# Side-chain replacements in a minibinder against a Rhodobacterales type III secretion protein

The target was a type III secretion protein from Rhodobacterales, possibly a single domain of it.

Target sequence: MREFASLVAVRNRKLDRFRAAEQQAKRERFQAVKAVEEARAAVEDYRKEIMTLELDLLNEVLNTRVTVTDLTAIEHTLKEAEEKAHALMDDVRQAEDALLEAEETQRQASLDKRAAQASLNKSTEILNILKEDHKAALVQAEDAEIDAFVEVRYGRAGASR

Starting binder sequence: DVIEQLRKVIQRVREKIDENDGDDEQTKNLILILEKLMAILDYFERRKAFFDAHADDSDRRRRRRRRRRR

A model of the two together, with the target as the first chain:
């Protein structure tokens, strides 16, 4: 009886820990979603920025006075732009991977919390049954004492036999 | 289309090289210009492929929005 109440208390504290872990996982997933959105926005902003630069460089290439030196400088600028585009896409990929990890962590935390809730529910139900059985036994013992008292004073034991 | 404009420029340079029989130094300079133009064209062809892959990521974003319609 007392040992089972202690089990219920242990399981309730375990549930509280899993609830806290689930809430932390939800916050971290939300932050990962925001990080993906920010990384994708950076790619889109860069795409718009580079379009203008690329058009300006194309117009320079189409100029009949352009030199090999001018073209070499243009090639260098385009190589730098390509490197930045790849870096930004790598940032998106890293943010997306982090989101997938956060989603899995949240899924597992939710499963752990549900299992802890189920264990607590079962233990609480059993504890309540044990308390009702104990209460009924105390009432029966009290009734038996009263019956024995009455039988000693007024009943068959006094009549003998 | 950037790629088509560059191809036209490259073709004009090739035609000038073919027409330029008597000036080795101008021909050499035009060949260097052609080399650089072809490198720039290669950049824009790679850029097109790169941003086509990014458009696939945008399709994934649009699919996520469609899933929220319920």
């Amino acid at each position: 009886m007392r040992e089972f109440a202690s089990l219920v208390a242990v399981r309730n504290r375990k549930l509280d820990r899993f609830r806290a872990a689930e809430q932390q996982a939800k916050r971290e997933r939300f932050q990962a979603v925001k990080a993906v959105e920010e990384a994708r926005a950076a790619v889109e902003d860069y795409r718009k920025e580079i379009m203008t630069l690329e058009l300006d460089l194309l117009n320079e290439v189409l100029n009949t006075r352009v030199t090999v030196t001018d073209l070499t400088a243009i090639e260098h600028t385009l190589k730098e732009a390509e490197e930045k585009a790849h870096a930004l896409m790598d940032d998106v990929r890293q943010a997306e991977d982090a989101l997938l990890e956060a989603e899995e962590t949240q899924r597992q935390a939710s499963l752990d919390k549900r299992a802890a809730q189920a264990s607590l529910n079962k233990s609480t139900e059993i504890l309540n049954i044990l308390k009702e059985d104990h209460k009924a036994a105390l009432v029966q013992a009290e009734d038996a004492e009263i019956d024995a008292f009455v039988e000693v004073r007024y009943g068959r034991a006094g009549a003998s036999r | 289309d950037v790629i088509e404009q560059l191809r036209k420029v490259i073709q004009r340079v090739r035609e000038k090289i073919d027409e330029n029989d008597g000036d080795d130094e101008q021909t050499k300079n035009l060949i260097l210009i052609l080399e650089k133009l072809m490198a720039i064209l290669d950049y824009f062809e790679r850029r097109k492929a790169f941003f086509d892959a990014h458009a696939d990521d945008s399709d994934r974003r649009r699919r996520r929005r469609r899933r929220r319609r319920r």

All structures and effects on binding described here were predicted by computation, and none was measured.

## Mutant 1: position 63

The first mutant carried glutamate in place of the binder's Arg63. Predicted affinity rose, and this mutant became the incumbent, the design against which later mutants were compared. Neither side chain made a steady contact with the target, so the contacts did not explain the gain. An acidic residue may have eased repulsion within the arginine-rich end of the binder's second helix.

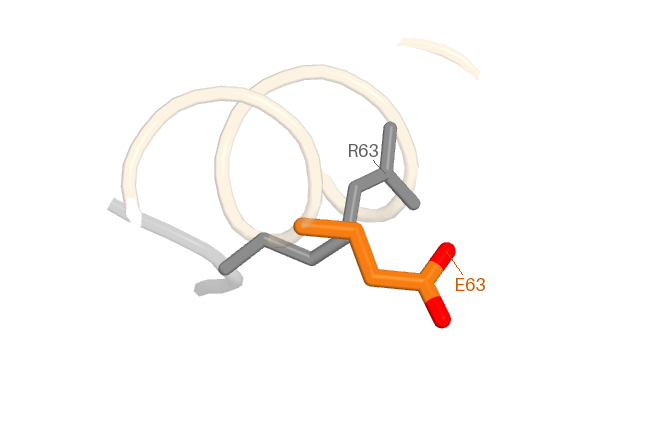
Glutamate (orange) in place of Arg63 (gray), with the old binder laid onto the new pose and no target residue (blue in other close-ups) near enough to draw. The close-ups each come from a single predicted structure, whose polar contacts are dashed; some don't hold up in repeat predictions, and the text doesn't count them.

## Mutant 2: position 43

With phenylalanine in place of the binder's Tyr43, predicted affinity held steady and the incumbent was kept. Tyrosine had hydrogen-bonded to target Glu54 and packed against Glu54, Leu78 and Glu82. Phenylalanine, lacking the hydroxyl, lost Glu54 but lay against target Glu75, Leu78, Lys79 and Glu82. The hydrogen bond appeared dispensable, perhaps because new packing made up for it.

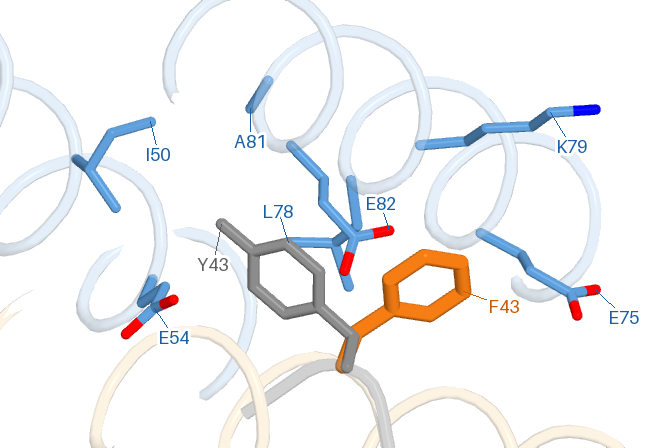
Phenylalanine in place of Tyr43, with target Glu54, Glu75, Leu78, Lys79 and Glu82.

## Mutant 3: positions 39 and 65

This mutant combined proline in place of the binder's Ala39 with lysine in place of Arg65. Predicted affinity fell, and both replacements were dropped. Proline packed against target Glu75, which alanine had only grazed, while lysine made no steady contact where arginine had approached the like-charged target Arg40. Neither change looked harmful in itself. Proline's tendency to distort helices was a plausible cause, although the replacements were not tested separately.

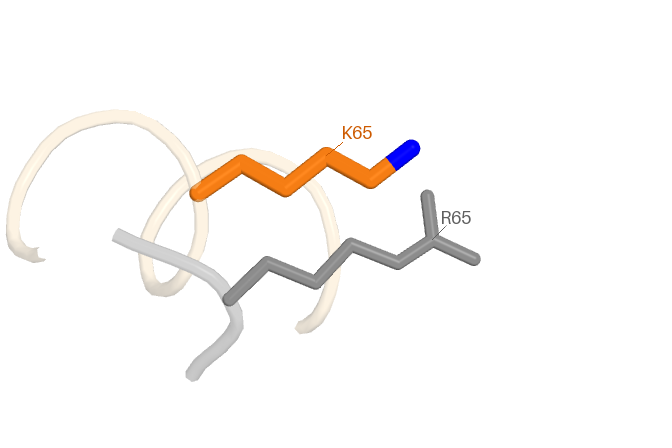
Lysine in place of Arg65, with the old binder laid onto the new pose and no target residue near enough to draw.

## Mutant 4: position 36

Tryptophan in place of the binder's Lys36 brought a steep fall in predicted affinity and was discarded. Lysine had done two jobs, packing against target Leu71 and forming a salt bridge with Glu75. The mutant could not be placed reliably on the target. A rigid, neutral indole could not supply the charge pair and may also have been too bulky.

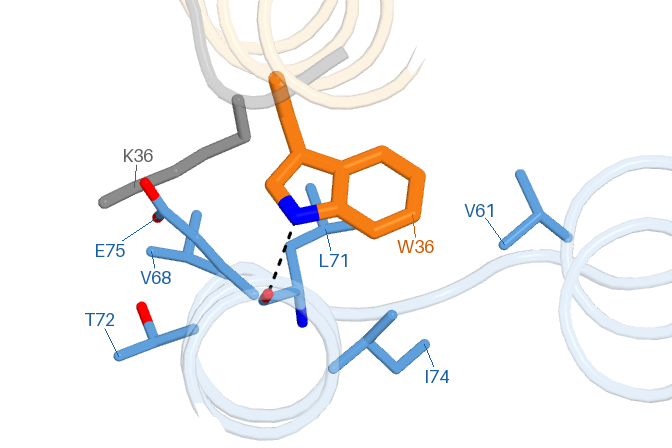
Tryptophan in place of Lys36, with target Val68, Leu71, Thr72 and Glu75.

## Mutant 5: position 46

When lysine was put in place of the binder's Arg46, predicted affinity fell, so arginine stayed. Arginine had formed a salt bridge with target Glu82, whereas lysine scarcely reached that residue. Positive charge alone was apparently insufficient, probably because arginine's longer reach and broad guanidinium group engaged the carboxylate better.

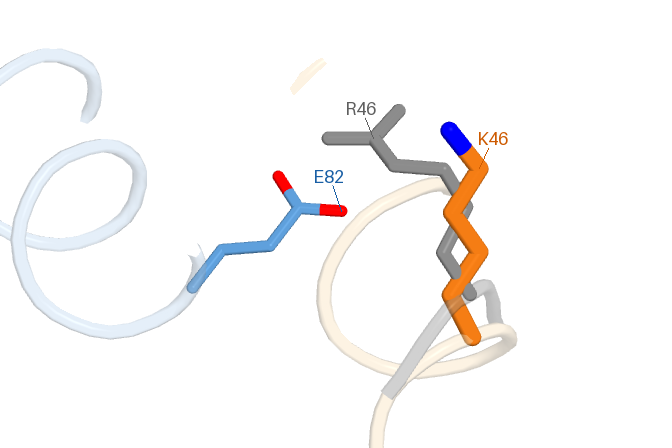
Lysine in place of Arg46, with target Glu82.

## Mutant 6: positions 44 and 46

Next came serine in place of the binder's Phe44, together with leucine in place of Arg46. Predicted affinity fell sharply, and the incumbent stood. Phenylalanine had packed against target Glu54 and arginine had paired with Glu82, but the mutant had no dependable binding geometry. It had lost both a large nonpolar surface and a charge, and this comparison could not apportion the damage.

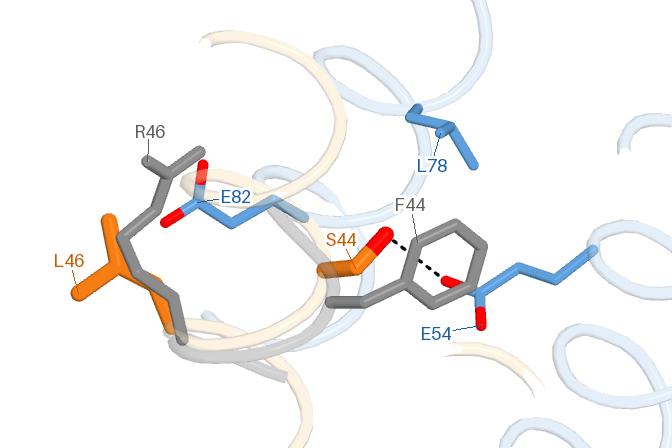
Serine in place of Phe44 and leucine in place of Arg46, with target Glu54, Leu78 and Glu82.

## Mutant 7: positions 54 and 57

Tyrosine in place of the binder's His54 was paired with arginine in place of Asp57. Predicted affinity rose, making this mutant the incumbent. Histidine had packed against target Met89, and the larger tyrosine reached Val43 as well. Aspartate had made no steady contact, whereas arginine lay against target Met89 and formed a salt bridge with Glu96. Binder Arg61 also gained packing against target Arg40. Broader ring contact and complementary charge were both plausible contributors, but neither was isolated.

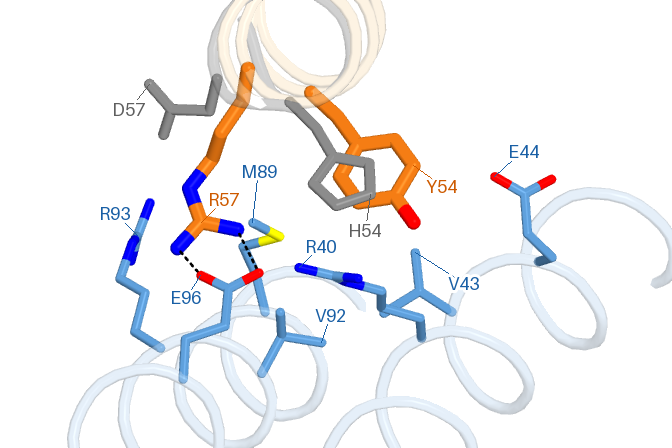
Tyrosine in place of His54 and arginine in place of Asp57, with target Arg40, Val43, Met89 and Glu96.

## Mutant 8: positions 33 and 43

This mutant had phenylalanine in place of the binder's Ile33 and tryptophan in place of Tyr43. A large fall in predicted affinity followed, and neither was retained. Isoleucine had packed against target Leu71, and tyrosine had contacted Glu54, Leu78 and Glu82. No trustworthy arrangement emerged for the mutant complex. Both replacements added bulk, so crowding at either site could have been responsible.

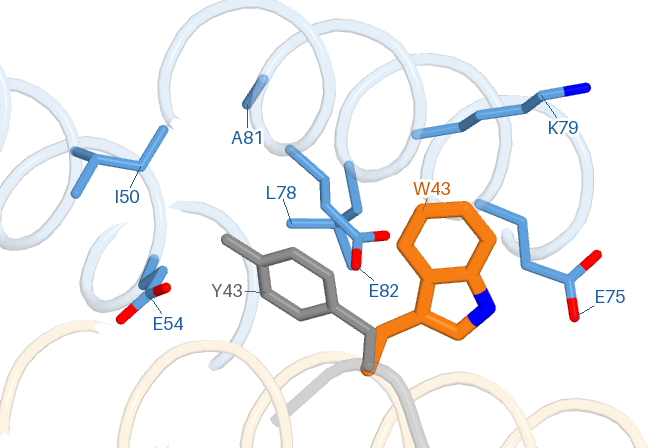
Tryptophan in place of Tyr43, with target Glu54, Glu75, Leu78, Lys79 and Glu82.

## Mutant 9: positions 44 and 57

With isoleucine in place of the binder's Phe44 and leucine in place of Arg57, predicted affinity was essentially unchanged, and the incumbent remained. Isoleucine preserved the packing against target Glu54, but leucine lost arginine's contacts with Met89 and Glu96. Elsewhere, binder Tyr43 lost target Glu54, while binder Val2 and Ile40 gained packing. Either the salt bridge to Glu96 contributed little, or other changes offset its loss.

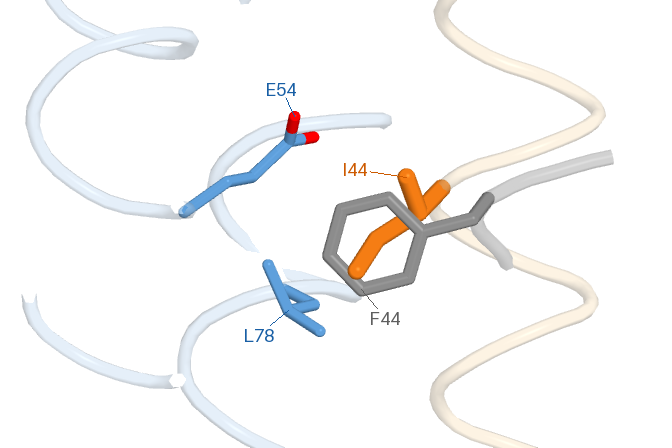
Isoleucine in place of Phe44, with target Glu54 and Leu78.

## Mutant 10: position 50

Tyrosine in place of the binder's Phe50 left predicted affinity about level and was not adopted. Both rings packed against target Ala85, His86 and Met89, and tyrosine also touched Glu82. Nearby contacts shifted, with binder Phe51 gaining target Met89 as binder Arg57 lost it. The site seemed to accommodate the hydroxyl without benefiting from it.

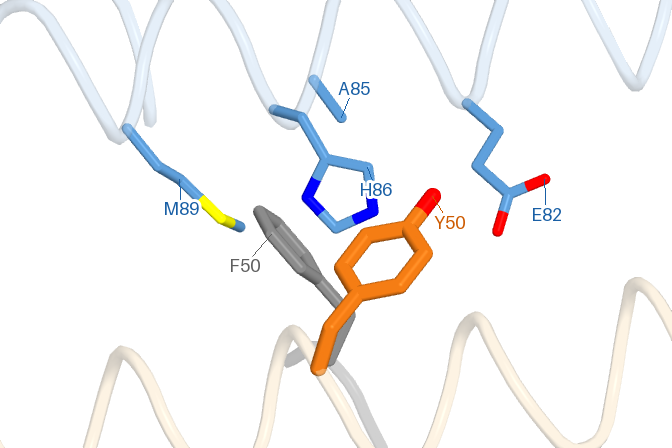
Tyrosine in place of Phe50, with target Glu82, Ala85, His86 and Met89.

## Mutant 11: position 54

Proline was put in place of the binder's Tyr54. Predicted affinity fell steeply, and tyrosine was kept. The ring's packing against target Val43 and Met89 vanished, and proline made no steady contact. Binder Arg57 also lost target Met89, and binder Arg61 lost target Arg40. These wider losses suggested that proline, which cannot donate a backbone hydrogen bond, had disturbed the helix as well.

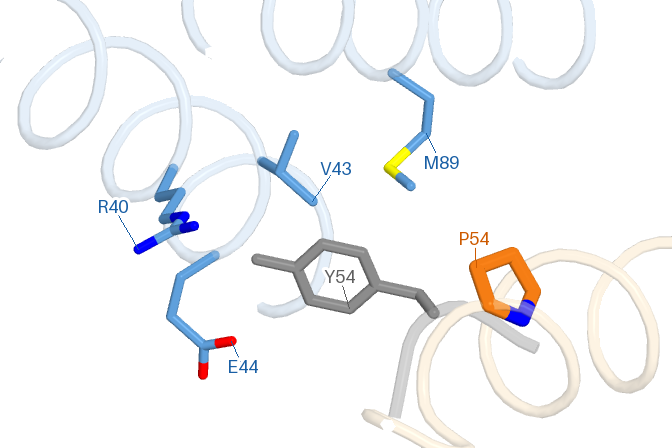
Proline in place of Tyr54, with target Arg40, Val43, Glu44 and Met89.

## Mutant 12: position 46

Leucine in place of the binder's Arg46, this time alone, caused a large fall in predicted affinity and was rejected. Leucine could not form arginine's salt bridge with target Glu82, and the binder's placement became uncertain. This replacement could therefore have accounted for the fall in mutant 6, leaving the effect of Ser44 unknown. The order of arginine, then lysine, then leucine was consistent with progressive loss of the charge pair.

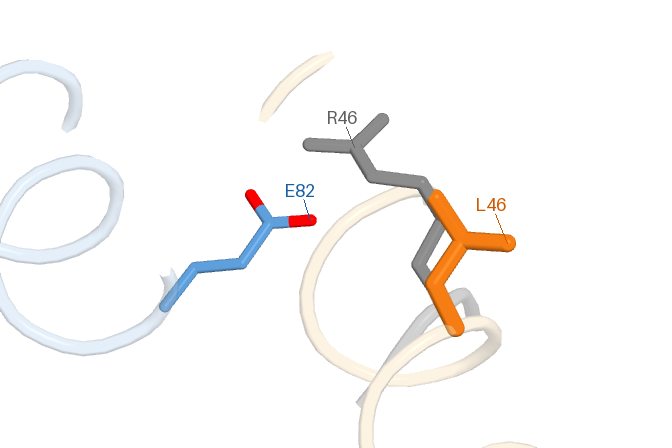
Leucine in place of Arg46, with target Glu82.

## Mutant 13: position 47

With isoleucine in place of the binder's Arg47, predicted affinity rose, and the mutant took over as incumbent. Arginine had packed against target Glu54 and formed a salt bridge with it, whereas isoleucine packed against Glu82. Binder Tyr43 lost target Glu54, and binder Leu32 lost Val68. On the binder's first helix, however, Val2 gained target Glu54 and Leu55, and Gln5 gained Leu58. A compact nonpolar side chain may have let the helices settle more favorably, outweighing the lost polar contacts.

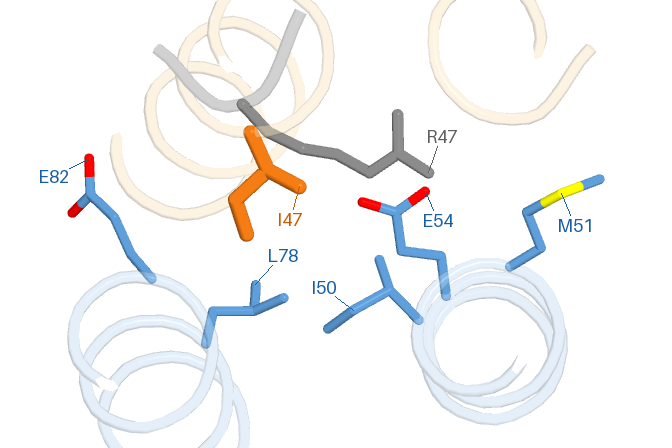
Isoleucine in place of Arg47, with target Ile50, Met51, Glu54, Leu78 and Glu82.

## Mutant 14: position 32

Alanine in place of the binder's Leu32 made no appreciable difference to predicted affinity, so the incumbent stayed. Both side chains merely brushed target Val68. Shortening so peripheral a residue presumably sacrificed little buried surface.

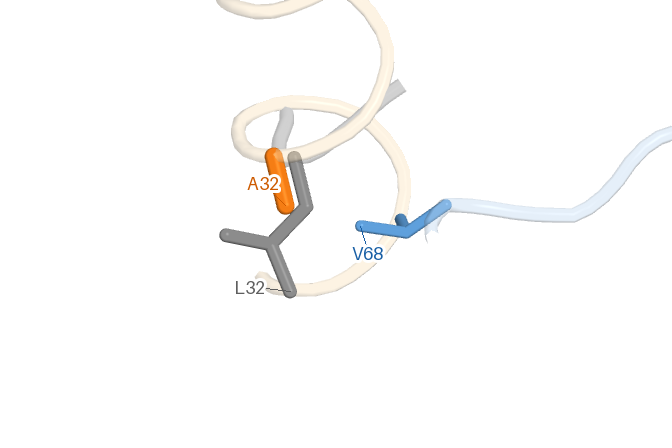
Alanine in place of Leu32, with target Val68.

## Mutant 15: positions 58 and 62

Threonine in place of the binder's Ser58 was combined with proline in place of Arg62. Predicted affinity hardly moved, and neither was carried forward. Neither position contacted the target steadily, before or after. Binder Arg61 and Arg65 lost their proximity to target Arg40, giving up some packing but also like-charge encounters. Proline was probably tolerated because it lay beyond the main binding surface.

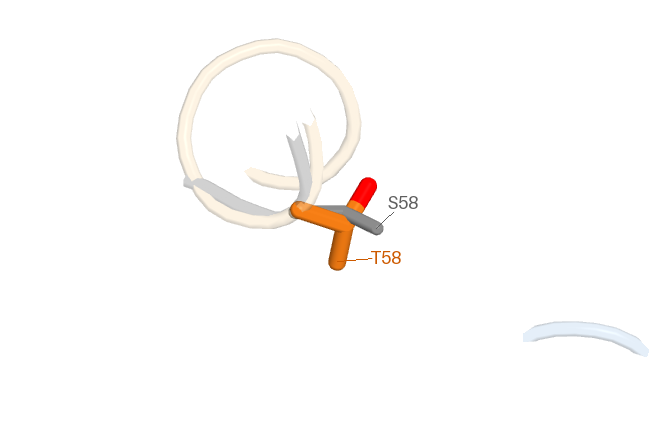
Threonine in place of Ser58, with no target residue near enough to draw.

## Mutant 16: position 39

Isoleucine in place of the binder's Ala39 left predicted affinity much as it was, and the incumbent was retained. Isoleucine packed against target Glu75, which alanine had only grazed, but binder Ile40 lost its contact with that residue. One contact seemed simply to have been traded for another.

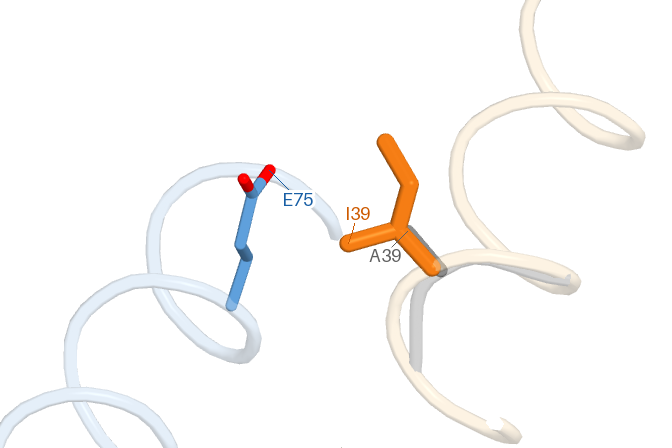
Isoleucine in place of Ala39, with target Glu75.

## The resulting design

The best design overall was mutant 13, which carried Ile47, Tyr54, Arg57 and Glu63. Its predicted affinity was far above that of the starting binder, and its interface was modelled with confidence.

Final binder sequence: DVIEQLRKVIQRVREKIDENDGDDEQTKNLILILEKLMAILDYFERIKAFFDAYADRSDRRRERRRRRRR

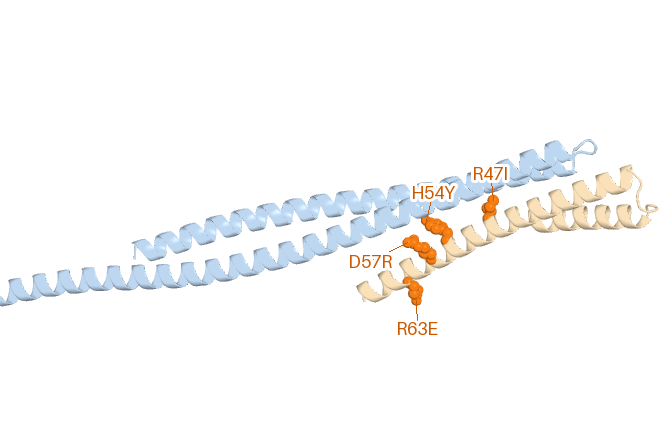
The final complex, with the target pale blue, the binder pale orange and the side chains that differ from the start as orange spheres.

## What the target wanted from a binder

The predictions favored a long helical face of nonpolar side chains, supported by basic residues that could reach the target's glutamates. The clearest preferences in the binder were arginine at 46, paired with target Glu82, and lysine over tryptophan at 36, paired with Glu75. Isoleucine was preferred to arginine at binder position 47, despite the loss of a salt bridge.

Aromatic rings suited binder positions 43, near target Leu78, and 50, against Ala85, His86 and Met89, with phenylalanine and tyrosine performing alike. Binder Tyr54 and Arg57 were favored as a pair, covering target Val43, Met89 and Glu96, although the arginine's own value remained uncertain. Binder Ile33, Leu37, Ile40 and Phe44 lined the target surface around Leu71 and Leu78, while Phe51 met target Tyr46, Arg47 and Ile50, and binder Val2 and Gln5 met Leu58. None of these was varied alone. Away from the interface, glutamate was preferred to arginine at binder position 63.

The predictions argued against shortening or neutralizing the binder's Arg46, placing tryptophan at 36, enlarging 33 and 43 together, and putting proline in the binding stretch of the helix, most clearly at 54.